The target was a DUF86 domain-containing protein from Planctomycetota.

Target sequence: MNPEDQIRLRHMLDAAMEIQQYAQSSIRQDLNRDKKLVHSLVRLLEIIGKAASQTSKQLRDNVPSIPWPVLIGMRNRLIHAYFSINLDVVWSTSTEDIPPLIEELSKLFNKHYENNQ

Starting binder: NKAEEKLDKIGEKVFEKETKKLDPKIRNKVEKLFEKIVKSFRHLLLFVLQNFDDDDDDDDDDEEEEIEFLKELIEEMLDRAIKFVKKKEKKKKQ

Predicted starting complex, target first:
Amino acid sequence: MNPEDQIRLRHMLDAAMEIQQYAQSSIRQDLNRDKKLVHSLVRLLEIIGKAASQTSKQLRDNVPSIPWPVLIGMRNRLIHAYFSINLDVVWSTSTEDIPPLIEELSKLFNKHYENNQ
Amino acid sequence: NKAEEKLDKIGEKVFEKETKKLDPKIRNKVEKLFEKIVKSFRHLLLFVLQNFDDDDDDDDDDEEEEIEFLKELIEEMLDRAIKFVKKKEKKKKQ
């Protein structure tokens, strides 16, 4: 795994873990009143999509378990349709899809770490 | 719900189209990988589709563009999965 891909994967994992922390300390109804929470979740999702777009084709081709085009497409939607964002979908993505993403990203670091030792 | 049913129909249609000529062993492995991805990342897939479901007065052209965009994303995911499985199966035979 080249160093640039490692940086992008680290950015994705750190952002995903931060989303998980917000989701664990919140409930769906908080999104209705707490605009700072909504902005934080959206920004973190954008960071994940941006970092995904910056990974190499070789990495993406070797890791089909991560839905690369969907992550990138999600960011493009957030940028173009921010004021029409469905809060139910932001919440369900943050609570249901981020944990599997963390799992897949963590496997990549554990596998790489094992190979270097 | 209606968005989830739409996603399932689109996913099934794209899967059948992209895999119908594959060797059955490869098709089965791709199917298992694809099903895991769709199950694990269902709401990300719905994200592309559902941002337009909040408004009953949607422009029909916008909905068709979102469906086509989702089909393209699913096709890319499947193409990647197919290439990956084929590559692994070739290495096993060597």
């Amino acid at each position: 795994m080249n160093p640039e891909d490692q940086i992008r994967l680290r950015h994705m994992l750190d952002a995903a873990m931060e989303i998980q922390q917000y989701a664990q300390s919140s409930i769906r109804q908080d999104l209705n009143r707490d605009k700072k929470l909504v902005h934080s979740l959206v920004r973190l999702l954008e960071i994940i999509g941006k970092a995904a777009s910056q990974t190499s084709k070789q990495l993406r081709d070797n890791v089909p378990s991560i839905p690369w085009p969907v992550l990138i497409g999600m960011r493009n939607r957030l940028i173009h349709a921010y004021f029409s964002i469905n809060l139910d979908v932001v919440w369900s993505t943050s609570t249901e899809d981020i944990p599997p993403l963390i799992e897949e990203l963590s496997k990549l670091f554990n596998k790489h770490y094992e190979n270097n030792q | 719900n209606k968005a989830e049913e739409k996603l399932d129909k689109i996913g099934e249609k794209v899967f059948e189209k992209e895999t119908k000529k594959l060797d059955p062993k490869i098709r089965n492995k791709v199917e298992k990988l694809f099903e895991k991805i769709v199950k694990s990342f269902r709401h990300l897939l719905l994200f592309v589709l559902q941002n337009f479901d909040d408004d009953d007065d949607d422009d029909d052209d916008d909905e068709e563009e979102e469906i086509e965009f989702l089909k393209e994303l699913i096709e890319e995911m499947l193409d990647r999965a197919i290439k990956f499985v084929k590559k692994k199966e070739k290495k096993k035979k060597q």

Every structure and outcome here is a computational prediction, and none was measured in an assay.

Let's begin with R42H, D54L and F84D. In the starting binder, our incumbent, Arg42 grazed the target's Asp97, Asp54 made no lasting contact, and Phe84 rested against the target's Asn62 and Pro64. This variant ranked lower. Asp84 kept only Pro64, and a negative charge near the target's Asp61 may have been unwelcome.

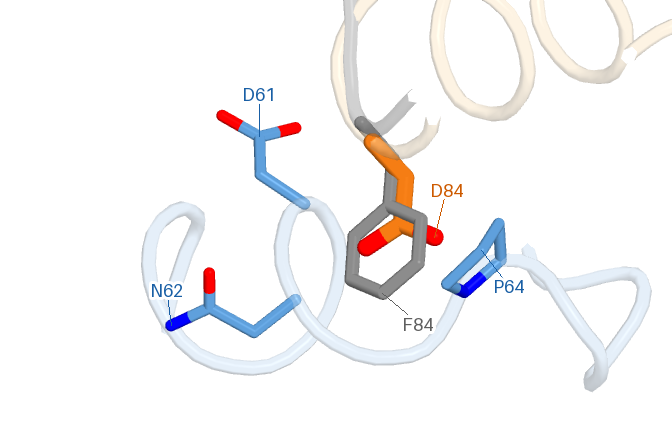
F84D beside the target's Asp61, Asn62 and Pro64, with the old side chain in gray, the new one in orange and target residues in blue. Each close-up shows one of several predicted models, with close polar atoms joined by dashes; a bond that most other predictions lack is treated as absent in the text.

Next came F41T, H43Y and F69N. The binder's Phe41 had covered the target's Pro67, Pro100 and Leu101, His43 hydrogen-bonded to its Asp97, and Phe69 lay over its Gly73. Computed binding went down. Tyr43 lacked that side-chain bond, Asn69 lost contact, and Thr41 reached only the target's Pro67 and Val70, probably leaving nonpolar surface uncovered.

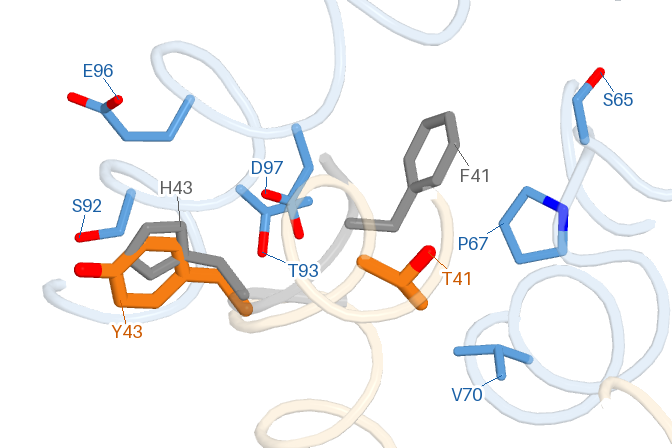
H43Y and F41T near the target's Pro67, Val70, Thr93 and Asp97.

The third variant combined R42K, Q50F and F84Q. The binder's Arg42 and Gln50 had only brushed the target, while Phe84 met its Asn62 and Pro64. A weaker binder was expected. Phe50 found the target's Arg77 and Ala81 and Gln84 let go of Asn62, but these contacts don't single out a cause.

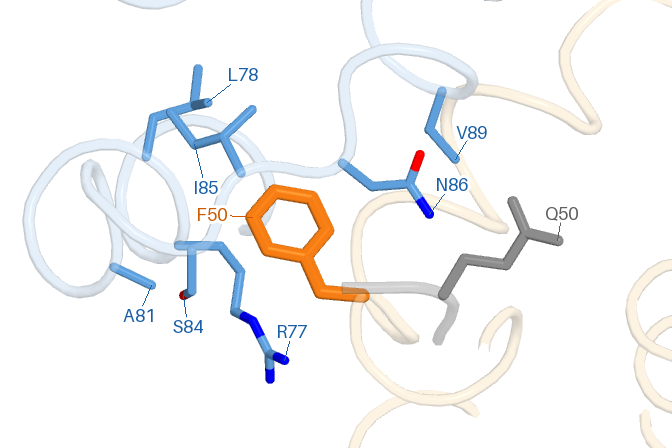
Q50F near the target's Arg77, Ala81 and Asn86.

R42K then returned alongside F41Y, which altered the ring over the target's Pro67, Pro100 and Leu101. The ranking was essentially unchanged. Tyr41 kept those partners and hydrogen-bonded to the backbone of Pro100 and Leu101, so the site apparently accepted a hydroxyl without rewarding it.

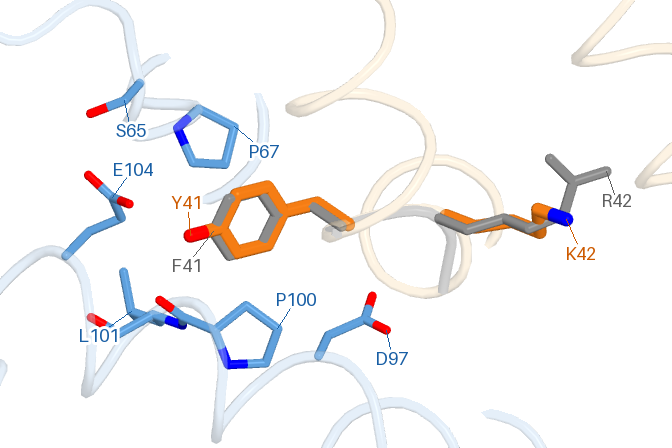
F41Y and R42K near the target's Pro67, Asp97, Pro100 and Leu101.

Now consider I37L, F41H and K87L. The binder's Ile37 had touched the target's Ser65, Phe41 occupied that same patch, and Lys87 skimmed its Asn62. The trio was predicted to destabilize the complex severely. Leu37 added the target's Ile66 and Pro67, and Leu87 made no stable contact. His41 retained the old partners, but its smaller, more polar ring may have suited them poorly.

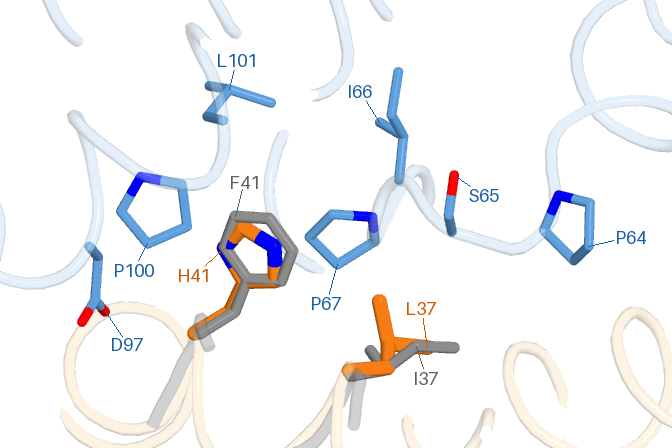
F41H and I37L near the target's Ser65, Pro67, Pro100 and Leu101.

In the variant with I37V, L44I and D54S, the old Ile37 had met the target's Ser65, Asp54 had no regular partner, and Leu44 nestled among the target's Leu71, Met74, Thr93 and Asp97. Computed binding held steady. Val37 added the target's Pro67 and Ile44 its Val70, suggesting that similar aliphatic shapes could do the same job.

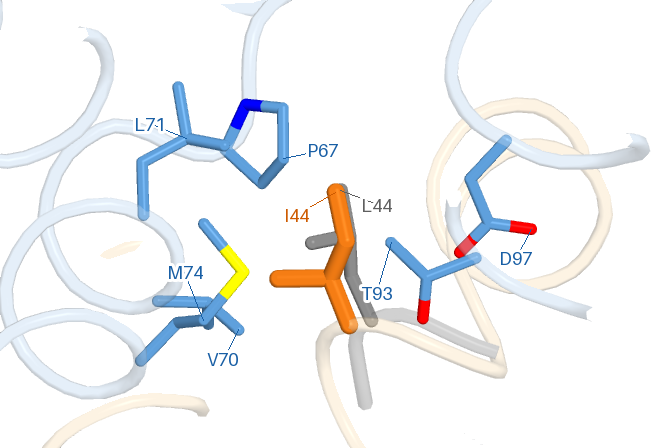
L44I among the target's Val70, Leu71, Met74 and Thr93.

F47D, F52I and E76D followed. The binder's Phe47 had contacted the target's Met74, Leu78, Val89 and Val90, with Phe52 against its Arg77 and Glu76 against its Pro69. This one ranked far lower. Asp76 stayed on Pro69, but Ile52 came away, Asp47 kept only Val89, and the binder's His43 lost its side-chain bond to the target's Asp97. Putting a charge into a greasy pocket was plausibly costly.

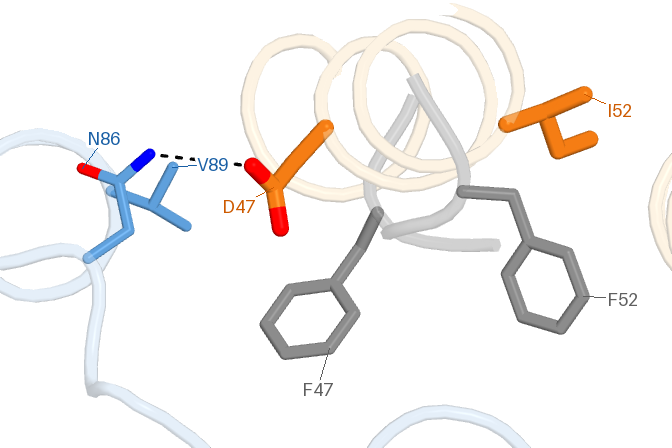
F47D and F52I near the target's Asn86 and Val89, with the old binder laid onto the new pose.

What about L44M with R80M? The binder's Leu44 sat by the target's Leu71 and Met74, while Arg80 formed a salt bridge with its Asp61, close to the like-charged Arg60. Predicted binding hardly moved. Met44 kept leucine's contacts, and Met80 settled against the target's Arg60, Trp68 and Pro69. Relief from repulsion may have offset the lost bridge.

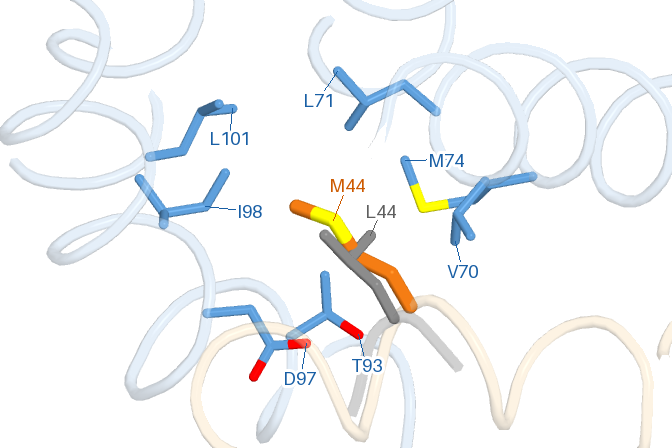
L44M among the target's Leu71, Met74, Thr93 and Asp97.

H43N and R80L replaced the binder's histidine bonded to the target's Asp97 and the arginine paired with its Asp61. The variant ranked level with the incumbent. Asn43 hydrogen-bonded to the target's Ser92, Glu96 and Asp97, apparently a fair substitute, while Leu80 leaned on its Asp61 and Pro69. Again the salt bridge seemed dispensable.

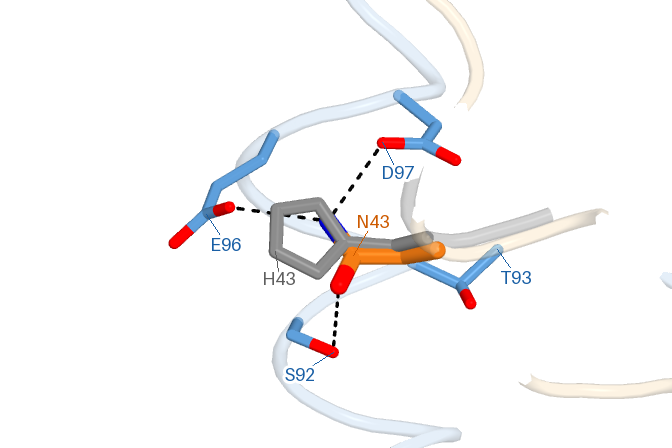
H43N beside the target's Ser92, Thr93, Glu96 and Asp97.

Then came N51S and F84N. The binder's Asn51 had hovered by the target's loop from Ser84 to Asn86, and Phe84 lay on its Asn62 and Pro64. Binding was predicted to stay much the same. Ser51 made a backbone hydrogen bond with the target's Asn86, and the binder's Lys87 bonded to Asn62. Asn84 kept only Pro64, so a ring here was apparently not essential.

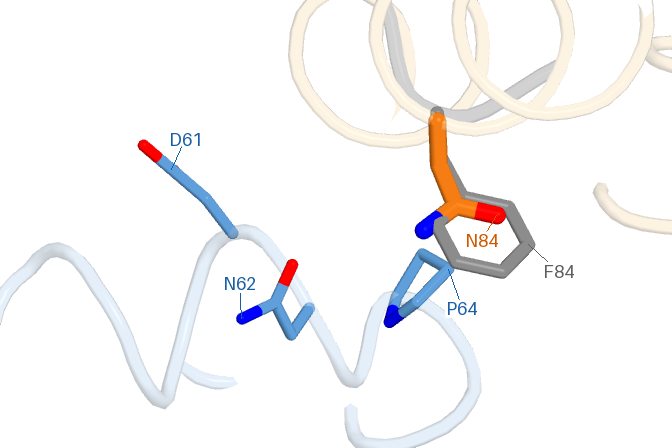
F84N beside the target's Asp61, Asn62 and Pro64.

Another variant paired E76W, where glutamate had touched the target's Pro69, with F84H, over its Asn62 and Pro64. Computed binding fell steeply. No reliable arrangement of the complex emerged, so crowding by the tryptophan is only a guess.

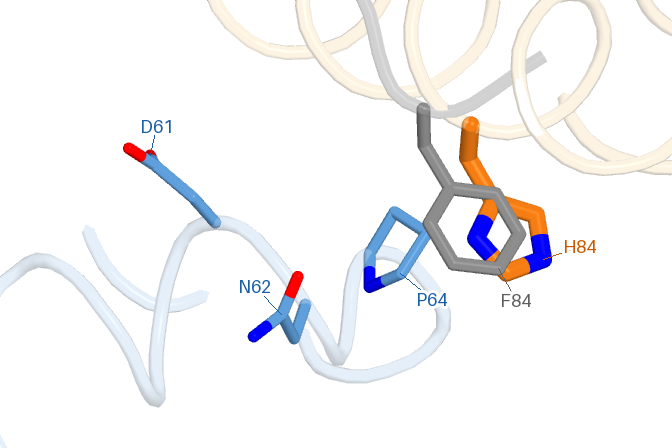
F84H with the target's Asp61, Asn62 and Pro64.

F41S with R80L removed the binder's ring from the target's Pro67, Pro100 and Leu101, and its salt bridge from Asp61. These mutations were predicted to diminish binding greatly. Leu80 made the same contacts as before, while Ser41 reached only Pro67. Since R80L had been tolerated earlier, the missing ring was the likelier cause.

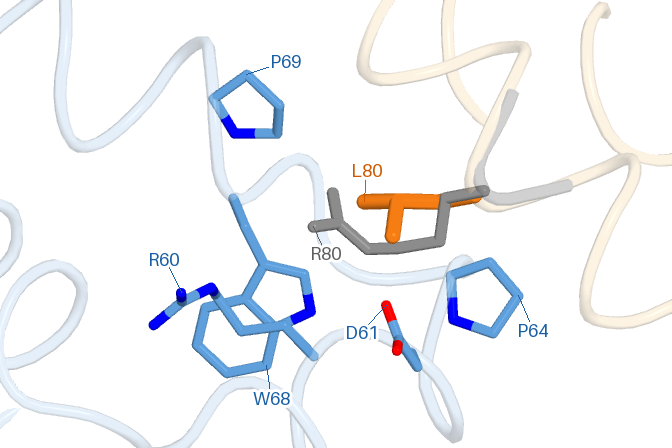
R80L near the target's Arg60, Asp61 and Pro69.

Take H43W, L44R and L73F together. The binder's His43 had bonded to the target's Asp97, Leu44 sat against its Leu71 and Met74, and Leu73 against its Pro69 and Val70. A much weaker binder was expected. The complex could not be modelled with confidence, though a charged arginine seems ill suited to leucine's largely nonpolar berth.

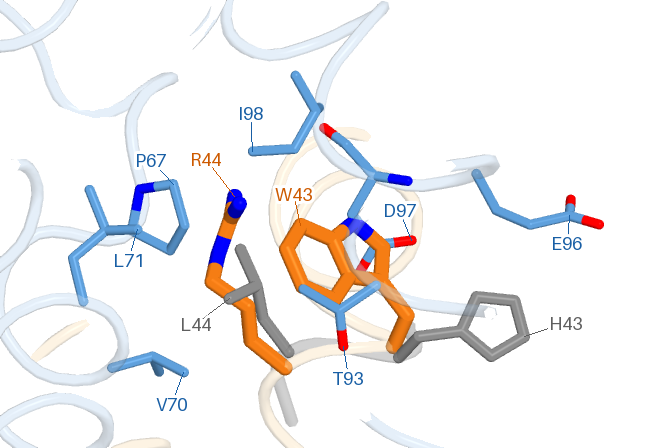
H43W and L44R near the target's Leu71, Thr93 and Asp97, with the variant laid onto the earlier design's pose.

L73F appeared again with F84M, changing the residues that faced the target's Pro69 and Val70, and its Asn62 and Pro64. The ranking dropped sharply. Both newcomers kept those partners, so the contacts explain little. The binder's Phe69 did slip off the target's Gly73, perhaps displaced by the added bulk at position 73.

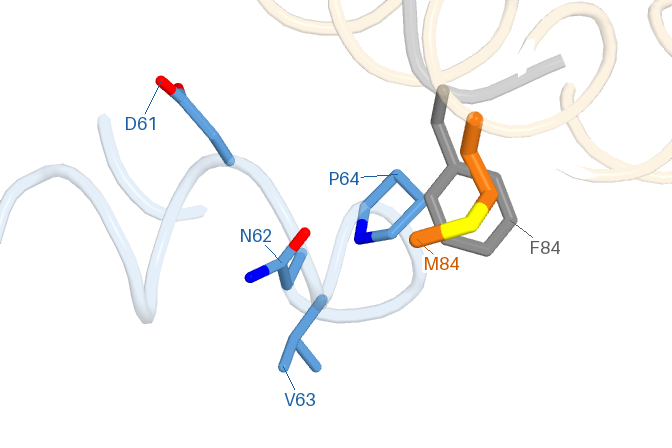
F84M beside the target's Asp61, Asn62 and Pro64.

Next were I37N, F41L and L45V, along one binder helix, where the old residues had met the target's Ser65, its patch around Pro67, and its Val70, respectively. They were predicted to destabilize the complex strongly. No trustworthy placement was found. Each mutation reduced nonpolar bulk, which may have eroded that helix's grip.

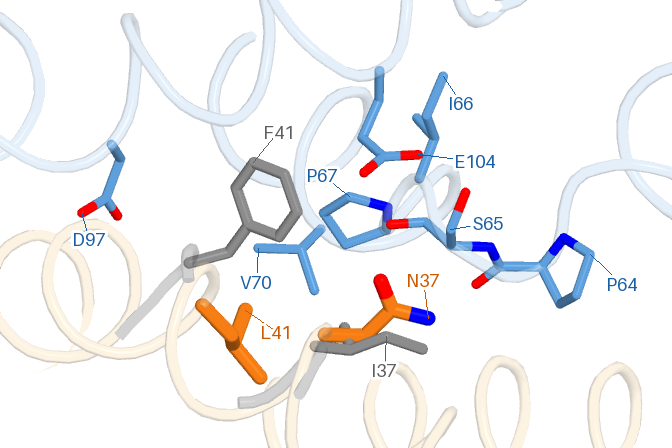
F41L and I37N near the target's Ser65, Pro67 and Val70, with the variant laid onto the earlier design's pose.

We come to F47L, F84Y and K87R. The binder's Phe47 had occupied the pocket by the target's Met74 and Val89, Phe84 covered its Asn62 and Pro64, and Lys87 just reached Asn62. This variant ranked higher and became the incumbent. Leu47 kept Met74 and Val89 while releasing the target's Leu78 and Val90, Tyr84 preserved the ring's contacts, and Arg87 hydrogen-bonded to Asn62. A more comfortable fit or that bond may have helped, although lysine had made such a bond elsewhere without an overall gain.

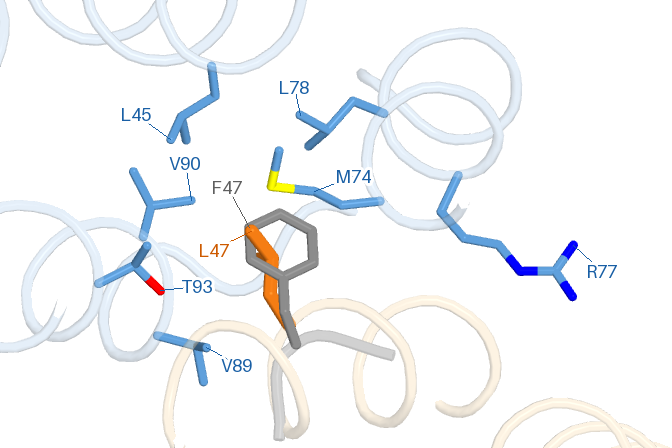
F47L near the target's Met74, Leu78, Val89 and Val90.

Onto that background went L47W, V48Y and R80W. The binder's Leu47 and Val48 had both touched the target's Met74, and Arg80 paired with its Asp61. Computed binding plunged relative to the new incumbent. The binder's position was left uncertain, and the large aromatics may simply have been too much to accommodate.

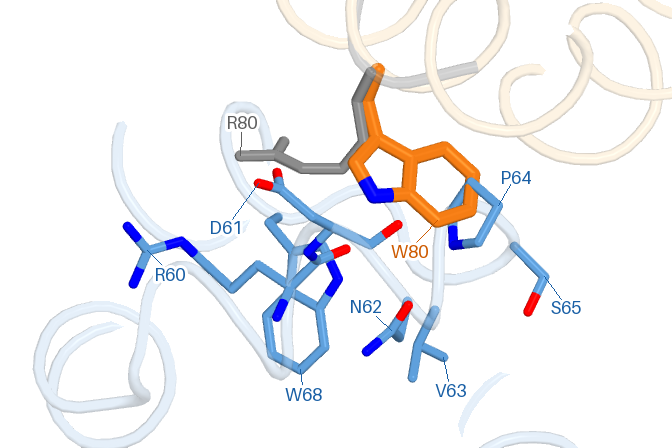
R80W near the target's Arg60, Asp61 and Trp68, with the variant laid onto the earlier design's pose.

L45M and M77W were made on the same incumbent, whose Leu45 touched the target's Val70 and whose Met77 lay across its Pro67, Pro69 and Val70. The pair was predicted to boost binding, and both were carried forward. Met45 stayed on Val70. Trp77 rested against the target's Pro64 and Pro69 and hydrogen-bonded to the backbone of Pro64. An indole can both cover prolines and donate such a bond, which may explain the gain, although neither mutation was tried alone.

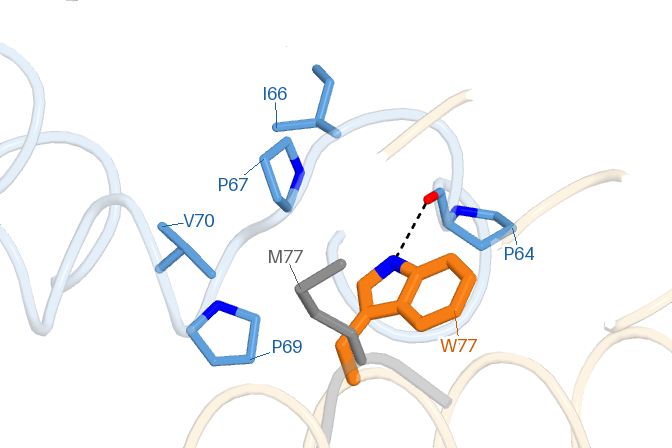
M77W near the target's Pro64, Pro67 and Pro69.

That made it the best design overall. It carried L45M, F47L, M77W, F84Y and K87R, ranked higher than the start, and had a confidently predicted interface.

Final binder: NKAEEKLDKIGEKVFEKETKKLDPKIRNKVEKLFEKIVKSFRHLMLLVLQNFDDDDDDDDDDEEEEIEFLKELIEEWLDRAIKYVKRKEKKKKQ

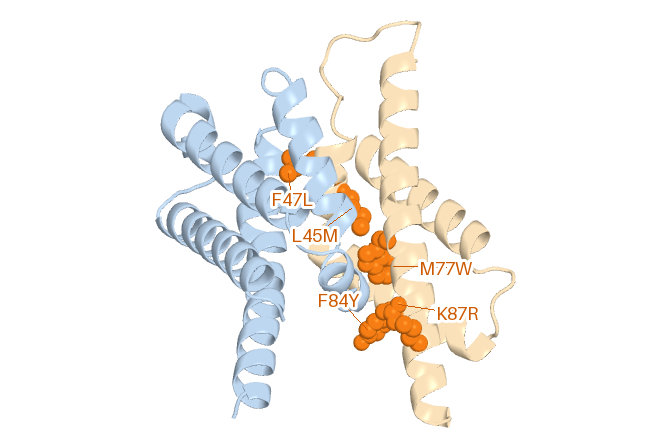
The whole final complex, with the target in pale blue, the binder in pale orange and side chains that differ from the start as orange spheres.

So what does this target want? The predictions favored a largely nonpolar face built from the binder's second and third helices, bearing in mind that mutations always came in groups. On the second helix, they favored phenylalanine or tyrosine at 41 over the target's Pro67, Pro100 and Leu101, and a compact hydrogen-bonding residue, histidine or asparagine, at 43 facing its Asp97. Leucine, isoleucine or methionine suited 44, with methionine at 45 on the target's Val70 and leucine at 47 against its Met74 and Val89.

On the third helix, they favored keeping leucine at 73 and placing tryptophan at 77 against the target's prolines, with tyrosine at 84 and arginine at 87 beside its Asn62. Position 80 accepted methionine or leucine without its salt bridge.

The predictions argued against smaller side chains at 41, charges at 44 or 47, and phenylalanine at 73. Tryptophan at 43, 47, 76 or 80 appeared only in variants that ranked far lower, so added bulk looked useful mainly where, as at 77, it found both a surface to cover and a hydrogen-bond partner.